Researcher: The target is an HTH iclR-type domain-containing protein from Halobacteria, possibly just one domain of it: MYRRVDWMKAADQAILQLLGPPKSLELTPSNIARNTGLSRGYTSSRLSVLVDQGLVEVDEEEGSHPFYSVSDLGKGVLDGEISPQDLM

The starting binder is a nanobody: EVQLLESGGGEVQPGGSLRLSCAASGFTISDYRVSWYRQAPGKQREWVSVILPWGSTIYAESVKGRFTISRDNAKNTLYLQMSSLRAEDTAVYYCARAEVDPGGEPGHSWGQGTLVTVKP

How does it sit on the target?

Modeller: All structures and binding effects here are computed, not measured. Numbering runs sequentially along each chain, without an antibody scheme.

In CDR1, the binder's Arg33 hydrogen-bonds to target Gln53 and the backbone of Leu87. In CDR2, Val50, Leu52, Trp54 and Ile58 cover target Asp72, Leu73, Ile82 and Asp86. In CDR3, Pro106 rests against target Trp7, Val49 and Gln53, while Glu105 forms a salt bridge with target Arg46. The framework joins in: Tyr37 hydrogen-bonds to the backbone of target Asp52, Trp47 lies over target Gly54, Ser71 and Leu73, and Lys64 pairs with target Asp72.

Researcher: Summarise what I58Y with G107S does to binding.

Modeller: Predicted binding is greatly enhanced, making this the best design so far. Tyr58 keeps isoleucine's contacts with target Asp72 and Leu73 and also reaches Ile82. Residue 107 only grazes target Gln53 either way, and binder His108 loses its contact there. The ring plausibly covers more hydrophobic surface, though neither mutation is tested alone.

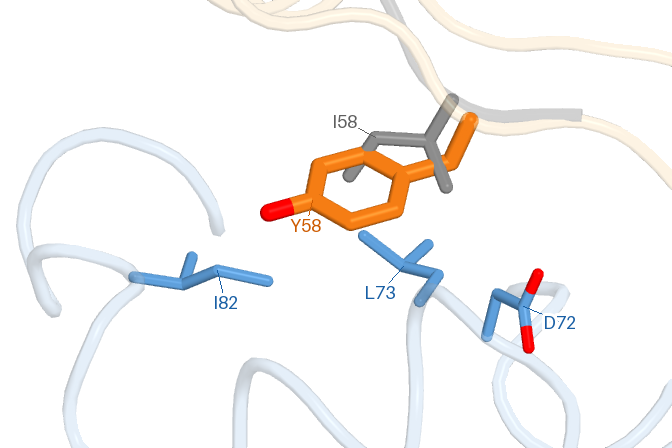
I58Y, with the old side chain gray, the new one orange, and target Asp72, Leu73 and Ile82 blue. These views use one predicted model apiece and draw its polar contacts as dashes; the text counts only contacts that most of the models share.

Researcher: Would R33I with Y59R make the binder better?

Modeller: Probably not; it looks far worse, and the mutant cannot be placed reliably. Isoleucine cannot make Arg33's hydrogen bonds to target Gln53 and Leu87. Tyr59 only brushes target Glu57 and Asp72, but its replacement may also contribute.

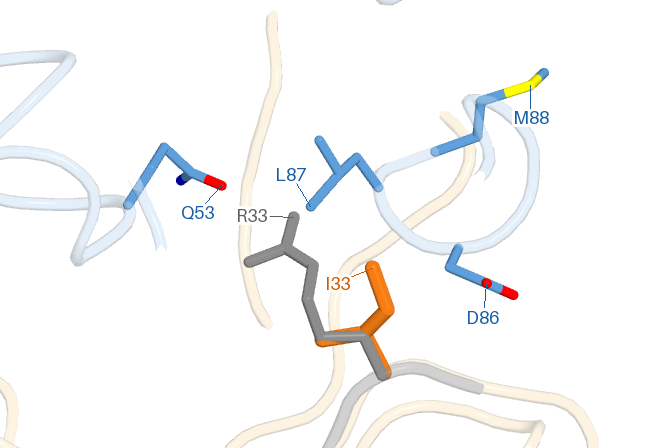
R33I laid onto the earlier pose, near target Gln53 and Leu87.

Researcher: Where does E105K with P106A stand against the best design so far?

Modeller: Far behind in the predictions, with no dependable binding arrangement. Lysine reverses the charge that pairs with target Arg46, and alanine offers less surface than proline to target Trp7 and Val49. Either could be responsible.

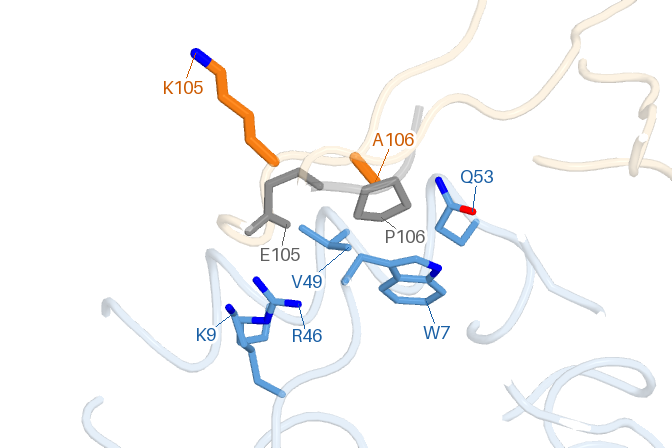
P106A and E105K with target Trp7, Arg46, Val49 and Gln53.

Researcher: What is the consequence of P106E alone?

Modeller: Sharply reduced predicted binding. The new contacts are uncertain, but proline sits against target Trp7 and Val49, and burying a carboxylate on that nonpolar surface is probably costly.

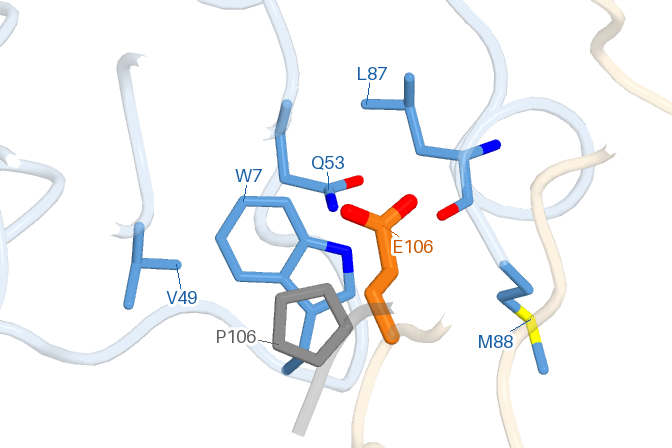
P106E laid onto the earlier pose, near target Trp7, Val49 and Gln53.

Researcher: Would R33L with V100F help?

Modeller: Probably not; it looks far worse, with no settled placement. Leucine lacks Arg33's hydrogen-bonding groups, and phenylalanine might crowd the spot where Val100 meets target Met88. The two effects cannot be separated.

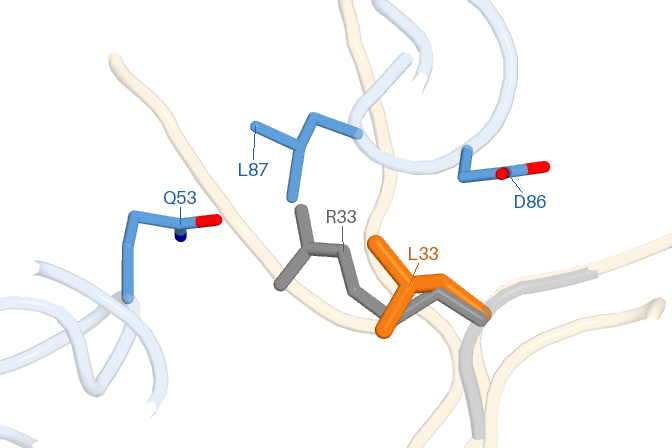
R33L laid onto the earlier pose, near target Gln53, Asp86 and Leu87.

Researcher: Where does the P106M and S107G mutant stand?

Modeller: Ahead in predicted binding, so it becomes the best design so far. Met106 keeps proline's contacts with target Trp7 and Gln53 and trades Val49 for Met88. Residue 107, glycine again, still just grazes Gln53. Binder Arg33 gains a hydrogen bond to the target's Gln53 backbone, while Glu105 loses its salt bridge. A flexible, nonpolar side chain may fit this patch well, though glycine could also help the loop settle.

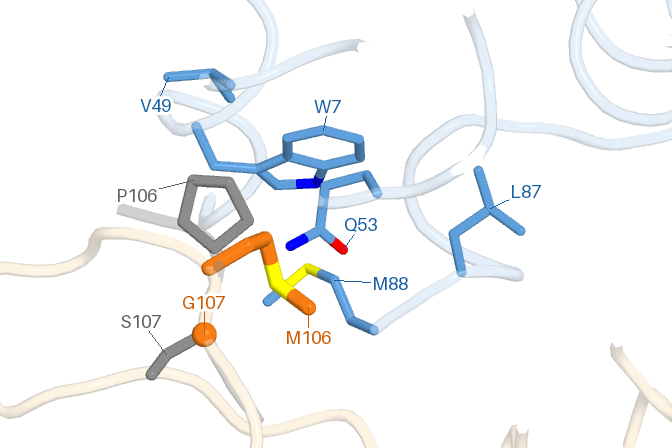
P106M and S107G with target Trp7, Val49, Gln53 and Met88.

Researcher: Summarise the effect of W54S.

Modeller: Predicted binding is essentially unaltered, and Trp54 stays. Serine hydrogen-bonds to target Asp86 through side chain and backbone, replacing tryptophan's packing. Binder Leu52 and Pro53 also reach Asp86 and Glu105 regains its salt bridge, but Arg33 loses its added hydrogen bond and Trp47 leaves target Ser71. The gains and losses seem to cancel.

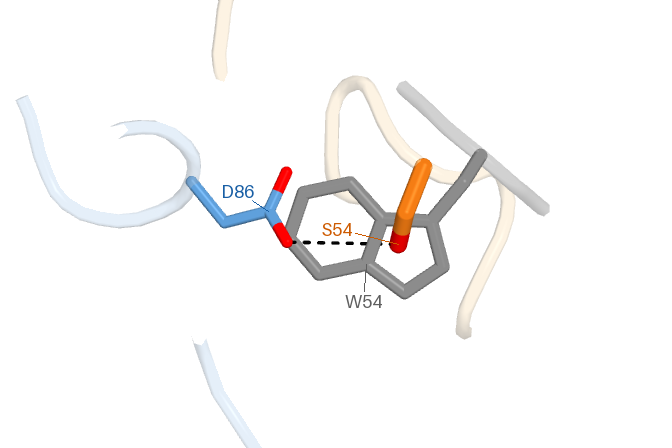
W54S beside target Asp86.

Researcher: Would R33N with G104Y improve things?

Modeller: Probably not; it looks far worse, and no trustworthy complex emerges. Asparagine is polar but probably too short to span target Gln53 and Leu87 as arginine does. Gly104 only skims target Arg4 and Trp7, yet tyrosine there might distort the loop.

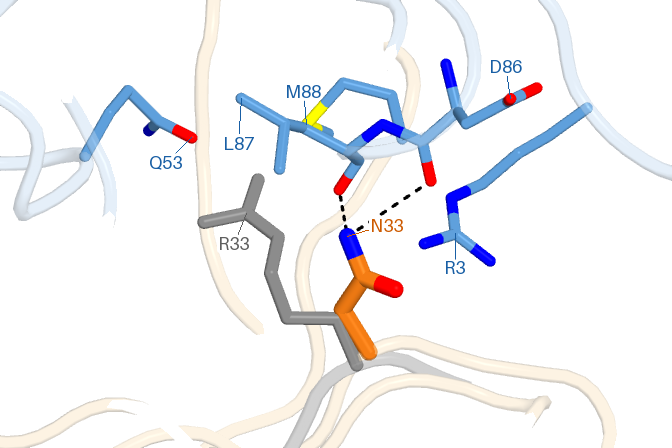
R33N with target Gln53, Asp86, Leu87 and Met88.

Researcher: How does Y58H with Y59W compare with the best design so far?

Modeller: It is predicted to fall far behind, with its position on the target unresolved. Histidine is smaller and more polar than Tyr58 and may cover target Leu73 and Ile82 poorly. Tryptophan adds bulk at the marginal position 59 and could share the blame.

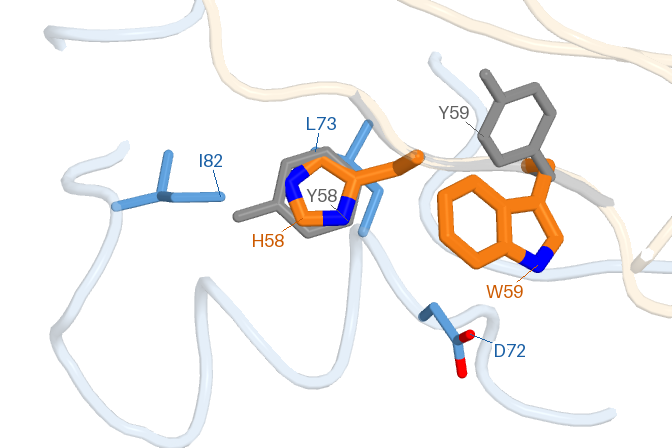
Y58H and Y59W laid onto the earlier pose, near target Asp72, Leu73 and Ile82.

Researcher: What does R33H with M106D do to binding?

Modeller: Modelled binding is greatly reduced, and the new contacts are unknown. Histidine lacks arginine's reach toward target Gln53 and Leu87, while aspartate puts a charge where methionine meets target Trp7 and Met88. Both are plausible liabilities.

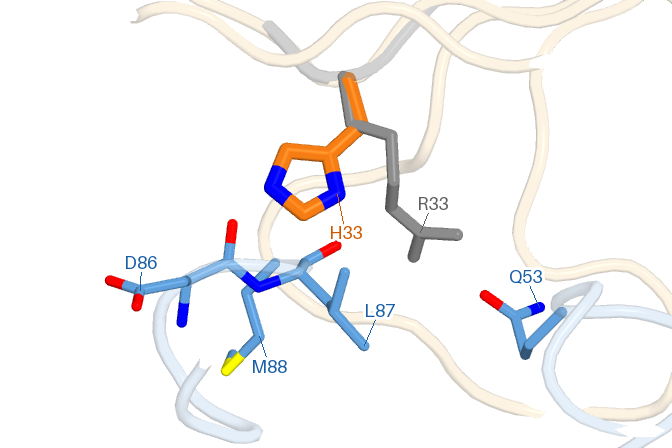
R33H laid onto the earlier pose, near target Gln53, Leu87 and Met88.

Researcher: Would V50T make the binder better?

Modeller: Probably, yes; it is predicted to bind better and becomes the best design so far. Val50 sits against target Leu73, whereas the similarly sized but more polar threonine hardly meets it. No new contact appears, so the contacts do not explain the gain.

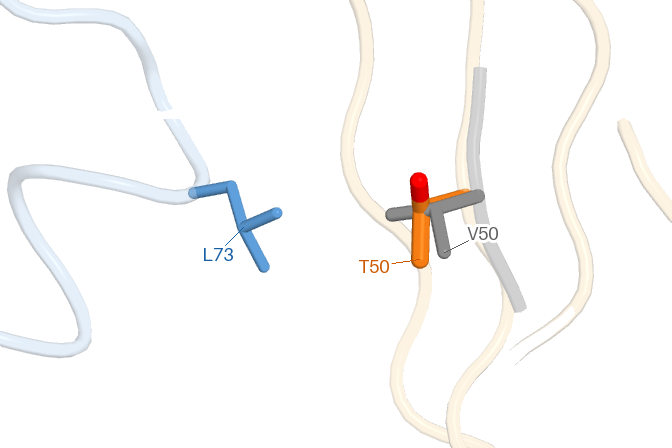
V50T beside target Leu73.

Researcher: Where does Y59H with G104K stand?

Modeller: Behind, by prediction. Residue 59 still only brushes target Asp72. Lys104 skims target Trp7, as glycine does, and now Asp6 too. Binder Met106 even gains a backbone hydrogen bond to target Gln53, leaving the decline unexplained by contacts.

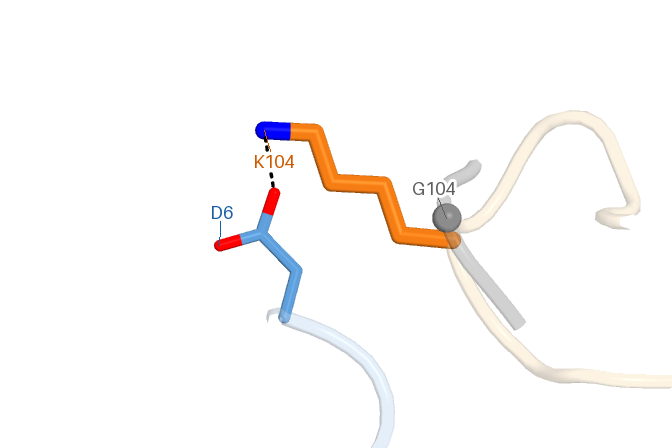
G104K beside target Asp6.

Researcher: Summarise the consequence of V34I with M106V.

Modeller: Much weaker predicted binding. Residue 34 has no lasting target contact in either form. Val106 keeps target Trp7 and Gln53 but misses Met88, and binder Arg33 loses its hydrogen bond to the Gln53 backbone. Valine may be too short, though Ile34 could also disturb its neighbour Arg33.

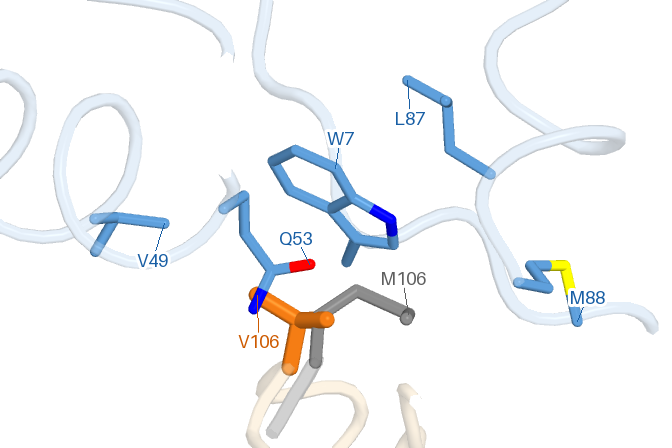
M106V with target Trp7, Gln53 and Met88.

Researcher: Would L52V with M106F be an improvement?

Modeller: Probably not; it looks far worse. Val52 largely gives up leucine's contact with target Ile82, and Phe106 keeps target Trp7 and Gln53 but swaps Met88 for Leu87. Binder Trp54 now meets target Ile82 and Tyr58 hydrogen-bonds to target Glu81, apparently without making up for the lost fit.

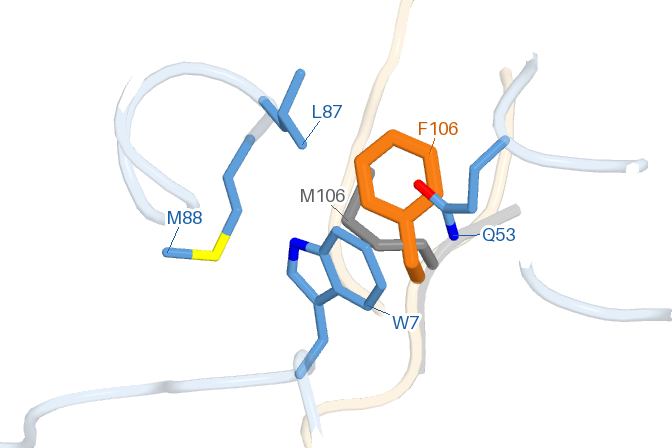
M106F with target Trp7, Gln53, Leu87 and Met88.

Researcher: Where does the M106H and H108R mutant rank?

Modeller: Far behind in predicted binding, with no clear docking position. Histidine is more rigid and polar than Met106, which may suit target Trp7 and Met88 poorly. His108 rests on target Asp52, so arginine might seem complementary, but it does not rescue this pair.

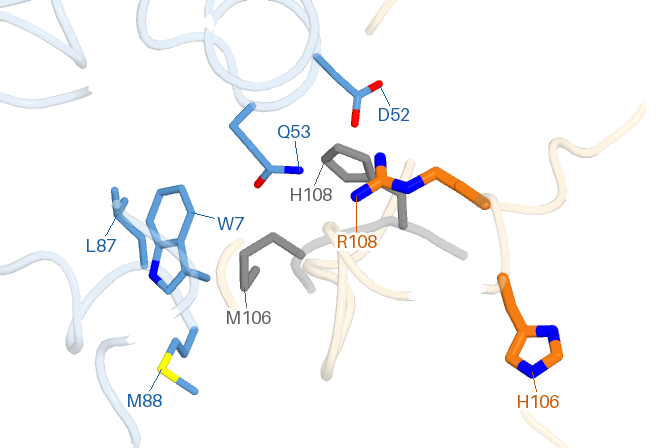
M106H and H108R laid onto the earlier pose, near target Trp7, Asp52 and Met88.

Researcher: What is the effect of R33L with L52W?

Modeller: A large drop in computed binding, with the mutant's placement left uncertain. Leucine again removes Arg33's hydrogen bonds, and tryptophan may be too bulky where Leu52 meets target Ile82.

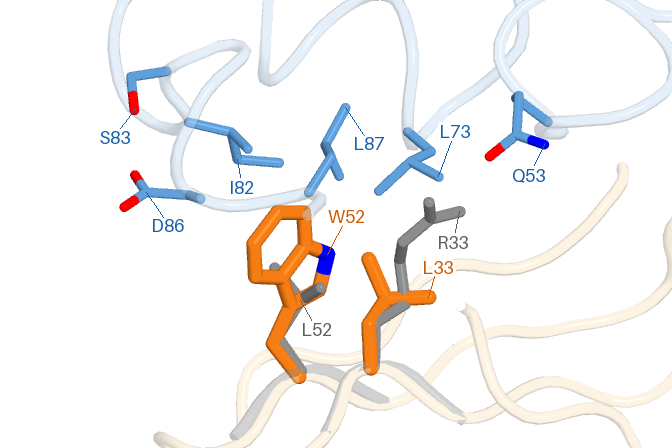
L52W and R33L laid onto the earlier pose, near target Gln53, Ile82 and Leu87.

Researcher: Would R33Y with M106T do better?

Modeller: Probably not; it looks far worse and yields no reliable complex. Tyrosine's hydroxyl is unlikely to reproduce arginine's bonds to target Gln53 and Leu87, and threonine offers less reach and nonpolar surface than methionine toward target Trp7 and Met88.

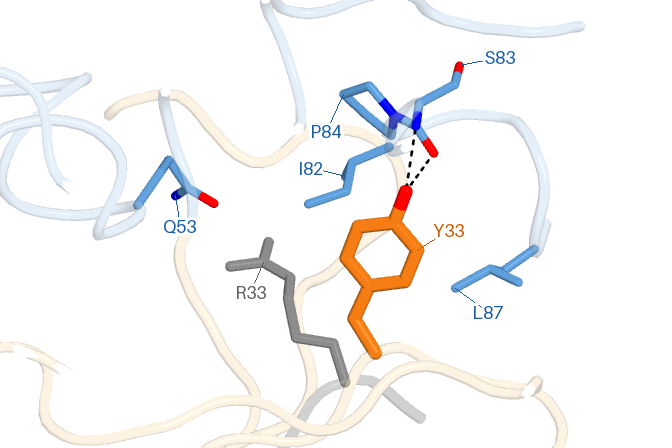
R33Y with target Gln53, Ile82 and Leu87.

Researcher: Where does Y58R alone stand?

Modeller: Far behind the best design so far, in prediction, with no firm placement. Target Asp72 and Glu81 are nearby, but Tyr58 also covers target Leu73 and Ile82. That hydrophobic coverage seems to matter more than a complementary charge.

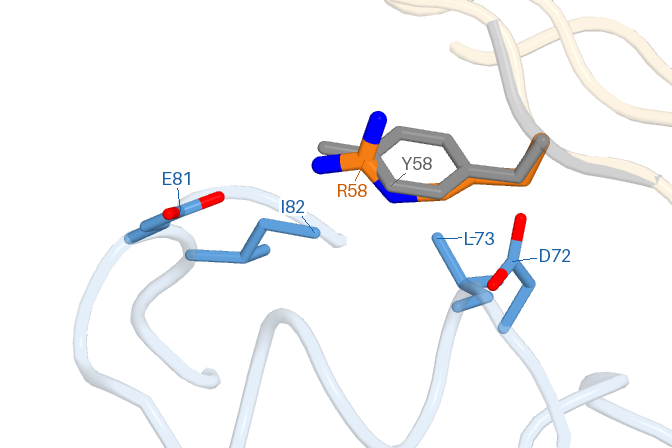
Y58R laid onto the earlier pose, near target Asp72, Leu73, Glu81 and Ile82.

Researcher: Summarise what A98Y with H108L does.

Modeller: Predicted binding is greatly reduced. Ala98 scarcely reaches target Leu87, whereas tyrosine presses against target Gln53; Leu108 keeps histidine's contact with target Asp52. Binder Gln44 gains packing and a backbone hydrogen bond with target Glu60, but Trp47 and Leu52 lose target Leu73 and Ile82, respectively. The added bulk may tilt the binder off that hydrophobic patch, although neither mutation is isolated.

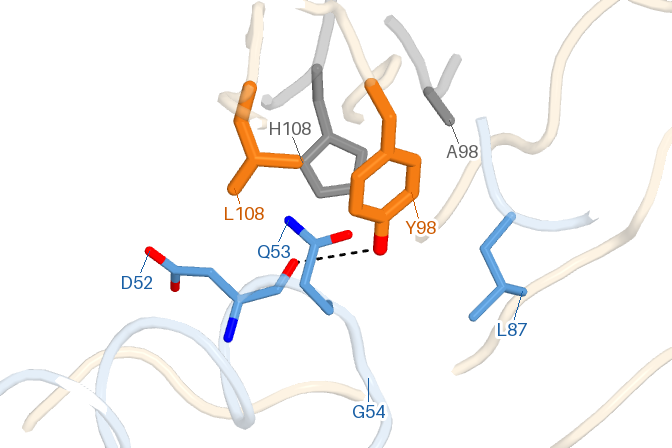
A98Y and H108L with target Asp52, Gln53 and Leu87.

Researcher: Which design is best overall?

Modeller: The one carrying V50T, I58Y and P106M, with glycine restored at 107. It is predicted to bind far better than the start, and its interface is modelled with confidence: EVQLLESGGGEVQPGGSLRLSCAASGFTISDYRVSWYRQAPGKQREWVSTILPWGSTYYAESVKGRFTISRDNAKNTLYLQMSSLRAEDTAVYYCARAEVDPGGEMGHSWGQGTLVTVKP

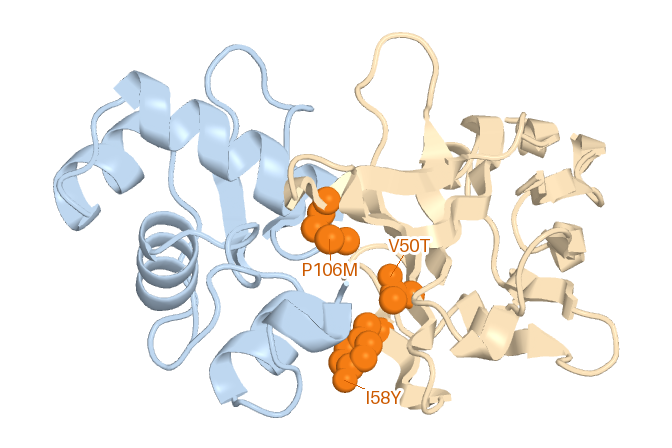
The final complex, with the target pale blue, the binder pale orange, and side chains that differ from the start as orange spheres.

Researcher: What does this target want from a binder?

Modeller: The predictions favor a polar anchor flanked by well-fitted hydrophobic contacts. Binder Arg33 appears to be that anchor, bridging target Gln53 and the Leu87 backbone. Every mutant replacing it fares far worse, though each carries a second mutation.

On one side, they favor tyrosine at binder position 58, over target Asp72, Leu73 and Ile82, with Leu52 also meeting Ile82. On the other, they favor a long, flexible, nonpolar methionine at 106, against target Trp7, Gln53 and Met88. Threonine is preferred to valine at 50, and position 54 accepts tryptophan or serine. Framework Tyr37, Trp47 and Lys64 remain in the interface but are untested.

The clearest things to avoid are glutamate at 106 and arginine at 58, each of which puts a charge against nonpolar surface. Paired mutations also argue, less directly, against swapping Met106 for short, polar or aromatic residues, resizing Leu52, or adding bulk at 98.